Mutating a minibinder against CcmA

The starting design is a helical minibinder of 91 residues, modelled against the heme ABC exporter ATP-binding protein CcmA from Alphaproteobacteria.

Target sequence: MRSVSQSVLTPGSGRVKSQTMTLPDYDPLPLTVSDLSLERGGIPLISGLSLRVEPGEALVLLGRNGVGKTTLLRALSGVLRPVSGDIRYGDTPAIKSAPAICAFLGHDNALKPDESPRQSLAFWAALSGRSADIPGAMASMGLKALADRPSRRLSQGQKRRAALARILVQNRPVWLLDEPAAPLDGEGREKLSATVTAHRVRGGLVIAATHQALDWPDARVQELTR

Starting design: MSEENKKKIKEKIEDARKAAFEVSKELRPYLVYFIENLESILSDDDDESREDLIQLLKQGLKFPFNDEIKEFIKEMLKYIEDDDDDDDDDD

In silico complex, binder last:
């Protein structure tokens, strides 16, 4: 008679598995999109889209520019009212819940030319009302040597890394990212991937819009074709 | 939208950032969300961005932000109205 209980007895690595099995930092908040239709200027962009993103998942919205990726992200953020359909985080409509639970990275990096990465992160962290890990966010994005440079002296990729660090210090369970990797070089894309993985391990979820494939482990891809 | 009115709106967003610490700690994450989405919509620079800005700014007026933030929101709405040359005070 085979016993399953012996296979669950922890060998030397079992103690590590117990640590990795602790509950995530975020409460579970799945995203549910039901029969969503969106238009822009009266022109249909998305018709009857249904999808679900579980806590800890990453969804990549892949498609050509102009297919409706940014419009979809705005609907997910509660800014754009859909023509029809429903968007919920948990049991709450996105228009009500997104401001409290989402961190949004748009096309603009939201950096002032005279503002340094340190100044930007200090501002956003203090506004988030929490003790944020600013040094950790800077390390994750490779900003230590750049921390006191005015943003006008940063490359577009370095500005993007500062904007990503802003998302980190907000400590929000849902990330809505518009073209997060477009200005990044290979090292920046690796840092982004590692950061997304760490967020997912905490039970966070990520929706990213992109026109080029992202190399994120185990991410789901939703192609938008219109 | 005119480049002049976009600049005025960006200046009001900066005014809101400077006043942000007068907002209660509980409402600051909402202000963060609000500012980030305003910046994103402004950067898109297409004809449909106007409707998105109006919707977001009207949502902001419904939050219990302090009077100073609400005045900045109302000023931004006015700049959008002036840019279109219509007499539409609210959408």
């Amino acid at each position: 008679m085979r016993s399953v209980s012996q296979s669950v007895l922890t060998p030397g690595s079992g103690r590590v598995k117990s640590q990795t099995m602790t509950l995530p930092d975020y409460d579970p908040l799945p995203l549910t999109v039901s029969d969503l239709s969106l238009e822009r200027g009266g022109i249909p962009l998305i018709s009857g889209l249904s999808l679900r993103v579980e806590p800890g998942e990453a969804l990549v919205l892949l498609g050509r520019n102009g297919v409706g990726k940014t419009t979809l992200l705005r609907a997910l953020s509660g800014v754009l009212r859909p023509v029809s359909g429903d968007i919920r985080y948990g049991d709450t409509p996105a228009i009500k819940s997104a401001p409290a639970i989402c961190a949004f990275l748009g096309h603009d990096n939201a950096l002032k030319p005279d503002e340094s990465p340190r100044q930007s992160l200090a501002f956003w962290a203090a506004l988030s009302g929490r003790s944020a890990d600013i040094p950790g966010a800077m390390a994750s994005m490779g900003l230590k040597a750049l921390a006191d440079r005015p943003s006008r002296r940063l490359s577009q990729g370095q500005k993007r890394r500062a904007a990503l660090a802003r998302i980190l210090v907000q400590n929000r369970p849902v990330w809505l990212l518009d073209e997060p990797a477009a200005p990044l070089d290979g090292e920046g894309r690796e840092k982004l991937s590692a950061t997304v993985t760490a967020h997912r391990v905490r039970g966070g979820l990520v929706i990213a819009a992109t026109h080029q494939a992202l190399d994120w482990p185990d991410a789901r891809v939703q192609e938008l074709t219109r | 939208m005119s480049e002049e009115n976009k600049k005025k709106i960006k200046e009001k967003i900066e005014d809101a950032r400077k006043a942000a610490f007068e907002v209660s700690k509980e409402l600051r994450p909402y202000l963060v969300y609000f500012i980030e989405n305003l910046e994103s919509i402004l950067s898109d620079d297409d004809d449909e961005s106007r409707e998105d800005l109006i919707q977001l700014l009207k949502q902001g007026l419904k939050f219990p932000f302090n009077d100073e933030i609400k005045e900045f929101i109302k000023e931004m709405l006015k700049y959008i109205e002036d840019d279109d040359d219509d007499d539409d005070d609210d959408d």

The binder's first helix lies against the target's K112, F123, A126 and L127. Its second helix runs across a largely nonpolar surface that includes the target's V79, P99, F104 and W124, while the following loop and third helix bring acidic side chains to the target's R40 and R74. All structures and outcomes here are computed predictions, judged at the interface, and none is measured. Each trial makes one mutation in the binder and is compared with the parent sequence, the best design up to that point.

Trial 1. What happens with D to N at position 52, in the third helix? Prediction: The mutant ranks far lower. The binder's D52 forms salt bridges with the target's R40 and R74, whereas N52 leaves the binder without a reliable placement. Asparagine is similar in size but neutral, so the lost charge is the likely cause.

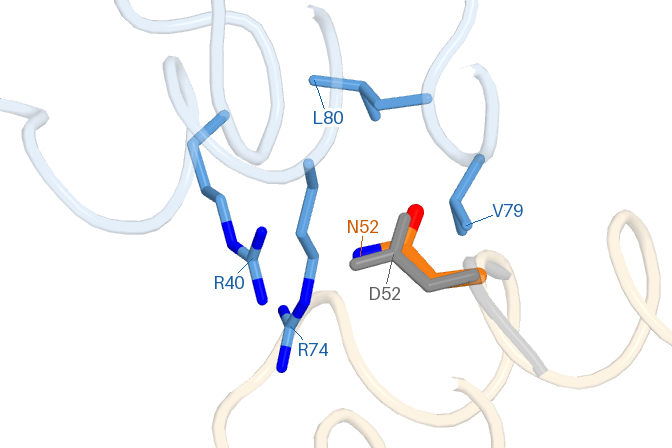
D to N at position 52, with the mutant overlaid on the parent's pose near target R40, R74, V79 and L80; close-ups show the old side chain gray, the new one orange and target residues blue. Each close-up shows one of several predicted models, with close polar atoms joined by dashes; only those that persist from model to model count as bonds in the text.

Trial 2. What does E to P at position 14, in the first helix, do? Prediction: The ranking stays about level. The binder's E14 rests against the target's K112 in a salt bridge, while proline makes no lasting contact. New hydrogen bonds from the binder's R28 and E36 to the target's backbone may compensate, or the salt bridge may contribute little.

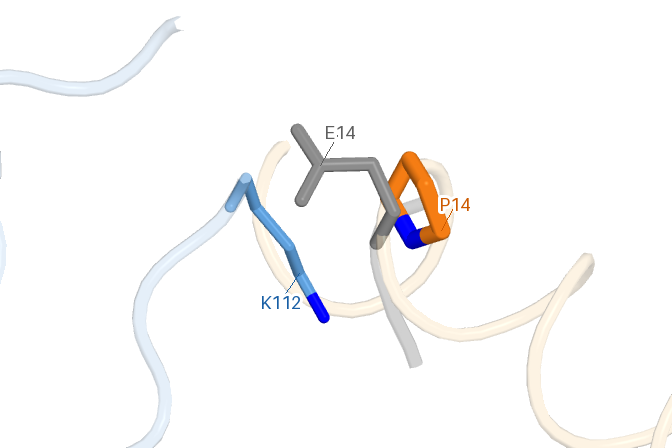
E to P at position 14, with target K112.

Trial 3. How does I to R at position 35, in the second helix, fare? Prediction: It is strongly disfavored by the calculation. Isoleucine only grazes the target's W124, yet with arginine no dependable complex emerges. So light a contact hardly explains this; a long, charged side chain may disturb the binder's own packing.

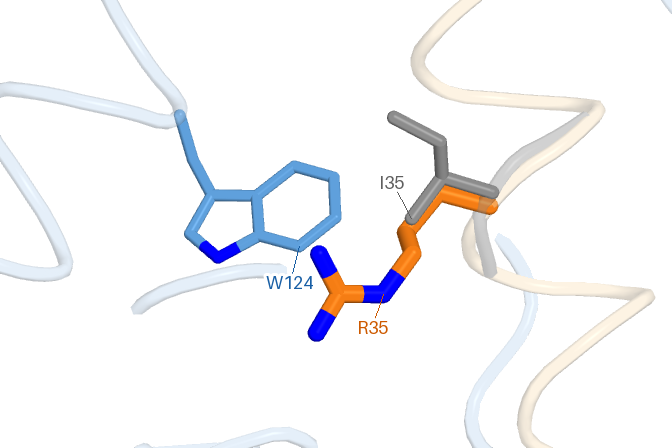
I to R at position 35, with target W124.

Trial 4. What follows from R to F at position 17, in the first helix? Prediction: The mutant scores below the parent sequence. Arginine lies against the target's F123, but phenylalanine finds no steady partner. That loss may outweigh the contacts gained by the binder's R28 and E36 with the target's A126 and F104, respectively.

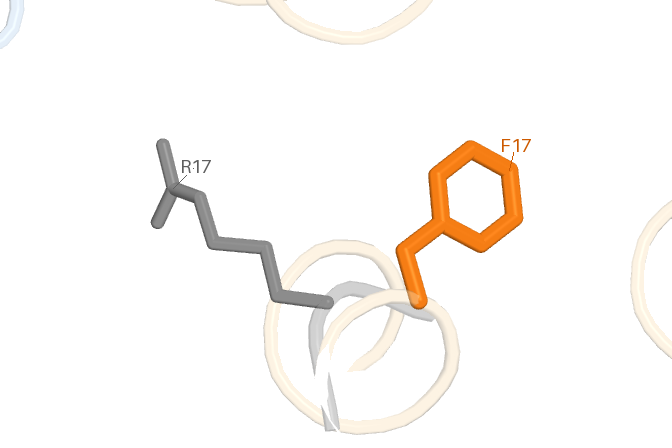
R to F at position 17, with the parent overlaid on the new pose and no target residue near enough to draw.

Trial 5. And E to W at position 36, in the second helix? Prediction: The effect is roughly neutral. Glutamate touches the target's W124, pairs with R166 and hydrogen-bonds to Q170. Tryptophan instead lies against the target's A103, F104, W124, R166 and I167, apparently trading polar bonds for nonpolar contact of similar worth.

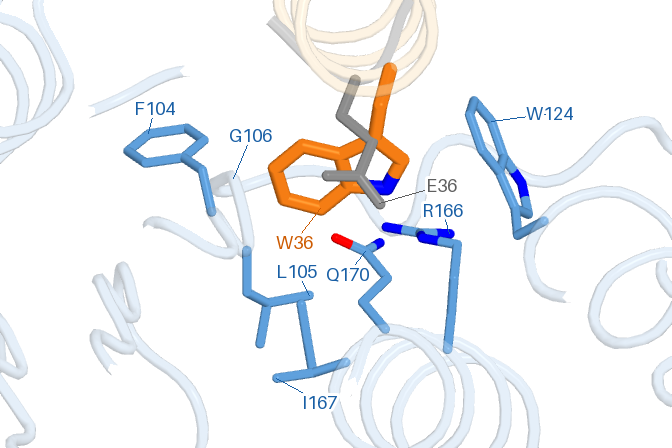
E to W at position 36, with target residues including F104, W124, R166 and Q170.

Trial 6. What comes of R to L at position 28, in the second helix? Prediction: The mutant ranks lower. Both side chains lean on the target's L127, so the contacts leave the drop unexplained. Arginine's reach or charge may matter.

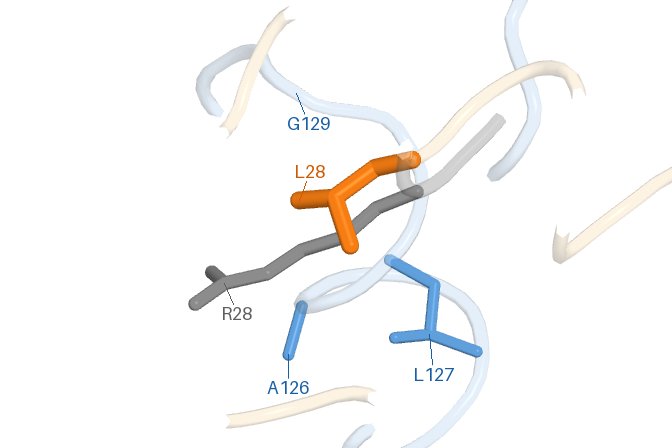
R to L at position 28, with target A126, L127 and G129.

Trial 7. How does L to I at position 56, in the third helix, compare? Prediction: It scores about even with the parent sequence. Either isomer offers a nonpolar surface to the target's V79, and the loss of contact between the binder's Y33 and the target's A98 has no evident cost.

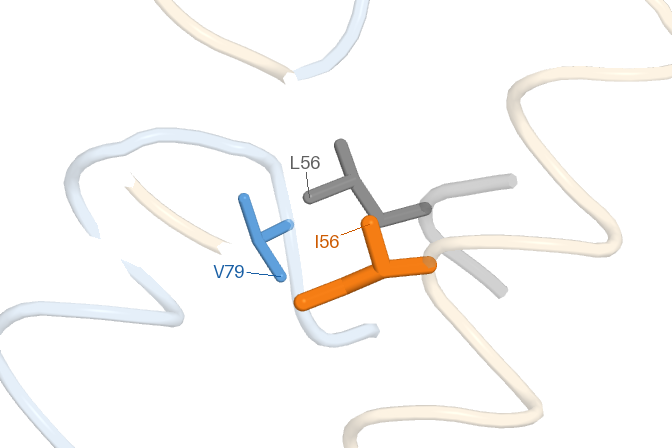
L to I at position 56, with target V79.

Trial 8. What about R to Y at position 17? Prediction: The ranking hardly moves. Tyrosine keeps arginine's contact with the target's F123 and also reaches W124 and L127, and the binder's E39 no longer sits near the like-charged target D108. These seemingly helpful changes bring no net gain, so the parent sequence remains the starting design.

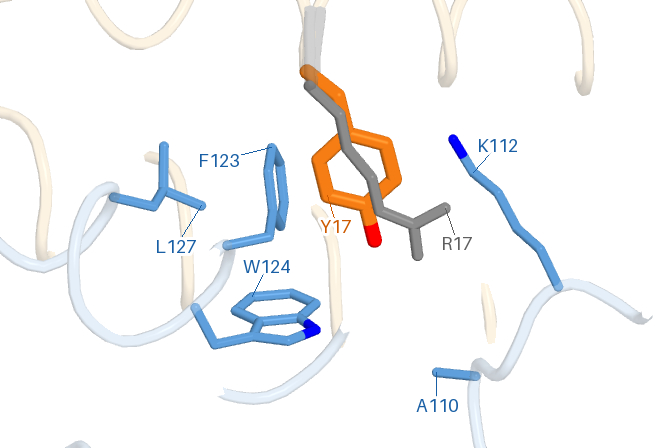
R to Y at position 17, with target residues including F123, W124 and L127.

Trial 9. What is the effect of P to W at position 29, in the second helix? Prediction: The predicted effect is strongly negative. Proline just brushes the target's P99, L127 and R172, and with tryptophan the binder's position becomes uncertain. The large ring probably lacks room, although proline may also help shape the helix.

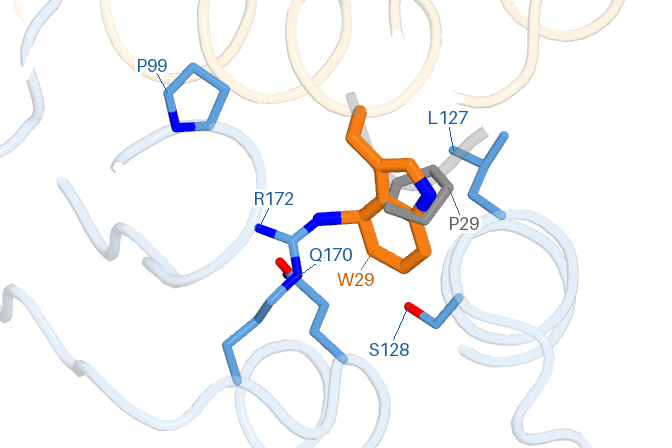
P to W at position 29, with target residues including P99, L127 and R172.

Trial 10. Where does Y to E at position 33, in the second helix, rank? Prediction: It ranks far below the parent sequence. Tyrosine nestles among the target's S77, A98, P99 and C102 and hydrogen-bonds to the S77 backbone. Glutamate yields no trustworthy pose, plausibly because it removes the ring and puts a charge into a mostly nonpolar site.

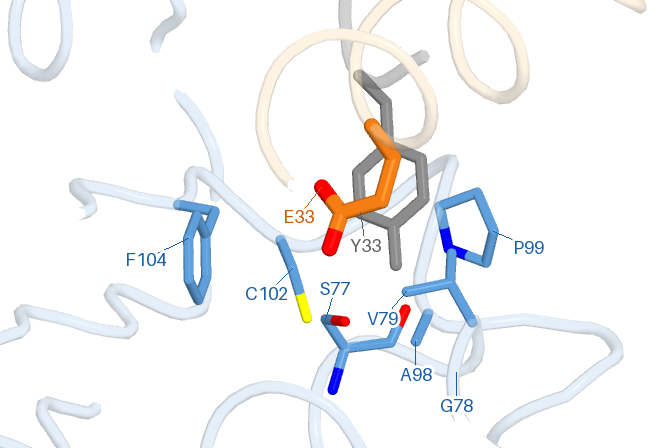
Y to E at position 33, with target residues including S77, A98, P99 and C102.

Trial 11. How does the calculation treat R to K at position 17? Prediction: The mutation is favored and carried forward. Lysine retains the positive charge and the contact with the target's F123, and adds W124. Elsewhere, the binder's E36 gains a hydrogen bond to the target's F104 backbone, Y33 loses packing against target S77, and E39 is no longer close to target D108. Tyrosine also reaches W124 without benefit, so that contact alone is unlikely to explain the gain.

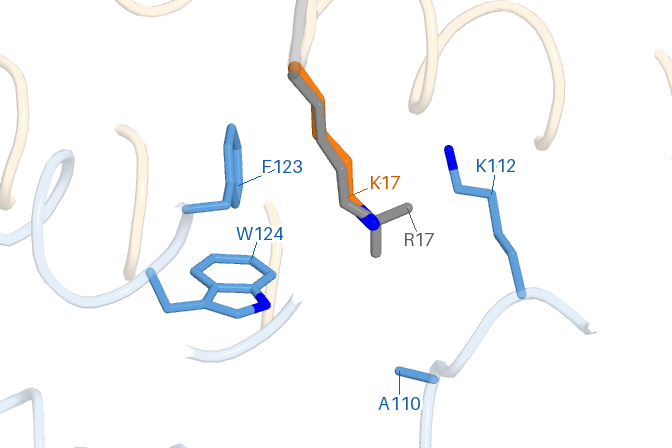
R to K at position 17, with target A110, K112, F123 and W124.

Trial 12. What does E to T at position 36 bring? Prediction: The mutant ranks far higher and becomes the parent sequence, retaining K17. Threonine gives up glutamate's bonds to the target's F104 backbone, R166 and Q170 but still touches W124, while the binder's V32 now meets target Q170. Since bulky, neutral tryptophan gives no gain here, a small side chain may be what lets the helix settle better.

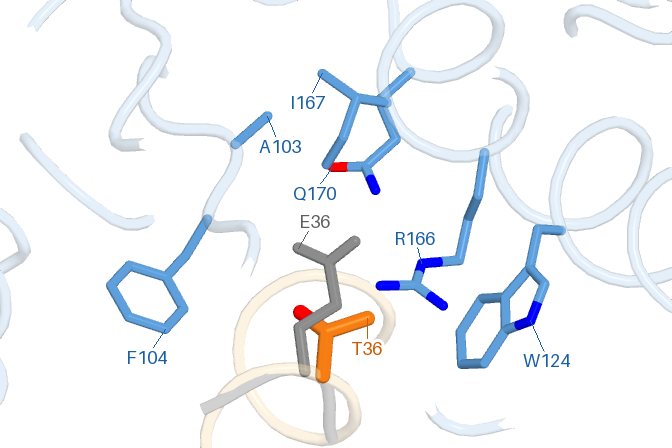
E to T at position 36, with target residues including F104, W124, R166 and Q170.

Trial 13. What results from E to D at position 14? Prediction: The two rank about equally. The shorter aspartate keeps the salt bridge to the target's K112 but loses the packing against it. Together with the proline result, this suggests a tolerant position.

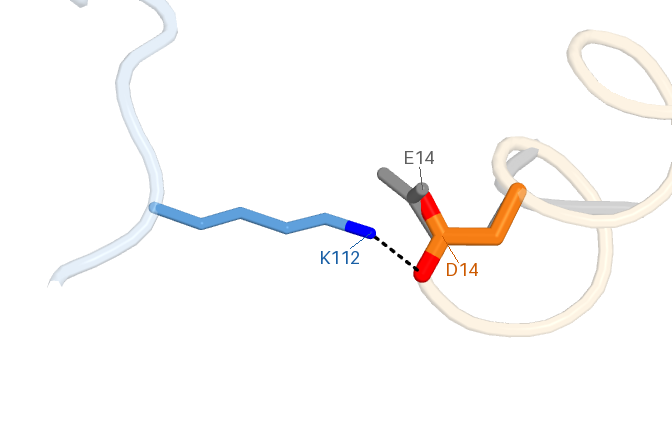
E to D at position 14, with target K112.

Trial 14. How does N to I at position 37, in the second helix, turn out? Prediction: It is disfavored by the calculation. Isoleucine keeps asparagine's contact with the target's V79 and adds F104. The binder's Y33 gains target S77 and C102, but its T36 shifts from target W124 to F104 and its V32 loses target Q170. The added contacts may come at the price of a poorer seat for the helix.

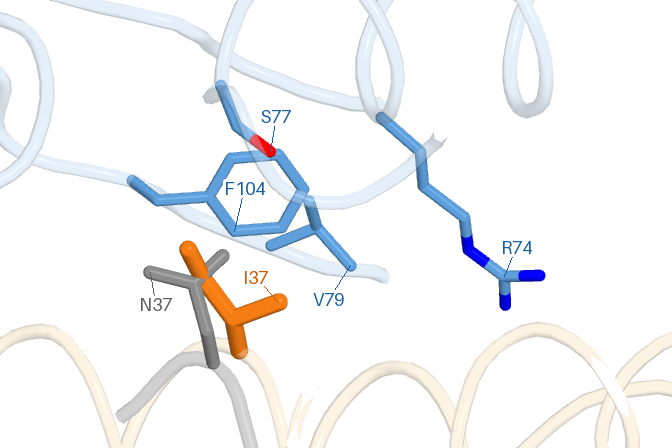
N to I at position 37, with target R74, S77, V79 and F104.

Trial 15. And S to E at position 43, late in the second helix? Prediction: There is little change. Both residues touch the target's D108, and glutamate brings a like charge close to it. Exposure to water may soften the expected repulsion.

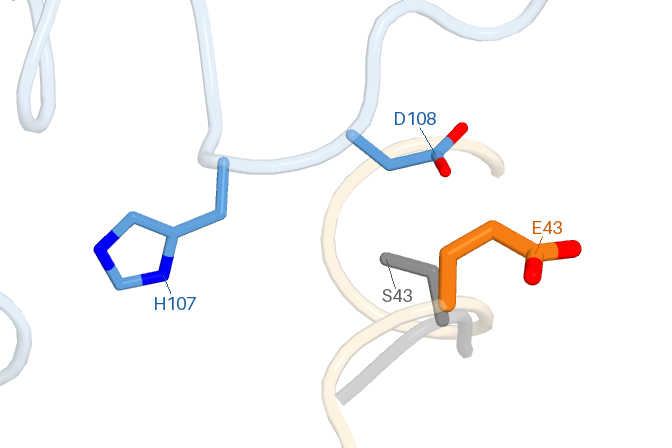
S to E at position 43, with target H107 and D108.

Trial 16. What happens with K to Y at position 17? Prediction: The mutant scores far below the parent sequence. Both side chains meet the target's F123 and W124, but the binder's E14, V32 and I35 lose their packing against target K112, Q170 and W124, respectively. New contacts from the binder's R28 and Y33 apparently cannot make up for this. Tyrosine's earlier tie is against arginine with E36 present, so both the comparison and the surroundings differ.

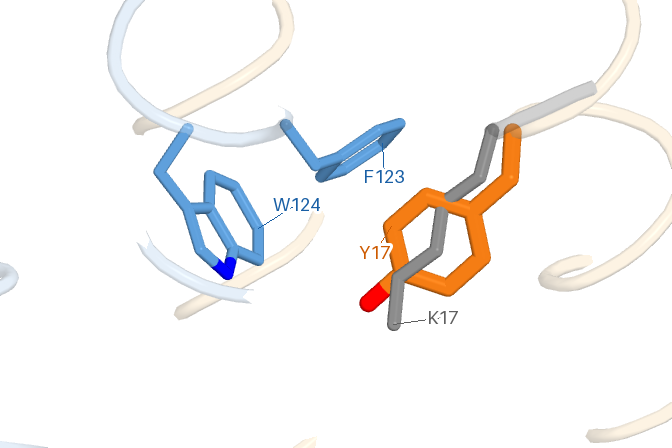
K to Y at position 17, with target F123 and W124.

Trial 17. What does Q to T at position 55, in the third helix, do? Prediction: The predicted effect is negative. Glutamine skims the target's G78, V79, L80, R81 and I95, while threonine brushes only V79. These light contacts may add up, and threonine is also less suited to a helix.

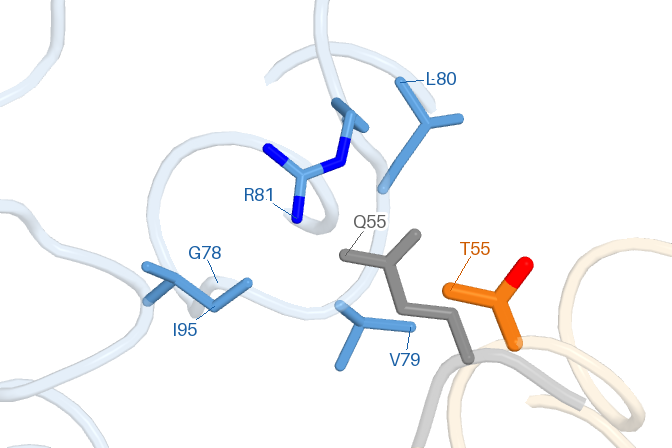
Q to T at position 55, with target G78, V79, L80, R81 and I95.

The best design overall comes from trial 12 and combines R to K at position 17 with E to T at position 36. It ranks far higher than the starting design, and its interface is predicted with confidence.

Final design: MSEENKKKIKEKIEDAKKAAFEVSKELRPYLVYFITNLESILSDDDDESREDLIQLLKQGLKFPFNDEIKEFIKEMLKYIEDDDDDDDDDD

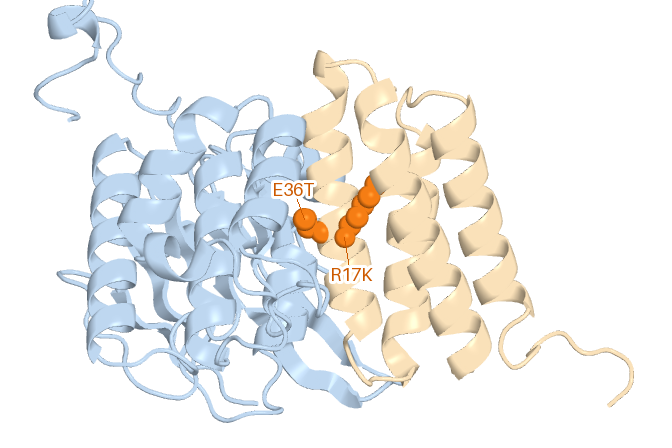
The final complex, with the target pale blue, the binder pale orange and the side chains that differ from the start as orange spheres.

What does this target want from a binder? The predictions favor a mostly nonpolar central face with acidic residues to one side. The binder's A20, F21, R28, V32, I35 and T36 cover the target's patch around F123, W124 and L127. Lysine is the best residue tried at position 17, small threonine the best at 36, and arginine is preferred to leucine at 28. The binder's Y33 supplies a ring against the target's A98 and P99 and a hydrogen bond to the S77 backbone. Negative charge is favored at position 52, facing the target's R40, while the binder's D44, which no trial changes, pairs with target R74.

The calculation also favors keeping the binder's P29, N37 and Q55, and tolerates the changes tried at positions 14, 43 and 56. It argues against neutralizing position 52, placing glutamate at 33 or arginine at 35, and putting large rings at 17 or 29. More contacts alone do not ensure stronger predicted binding: the largest gain comes from a smaller side chain that gives up its predecessor's polar bonds.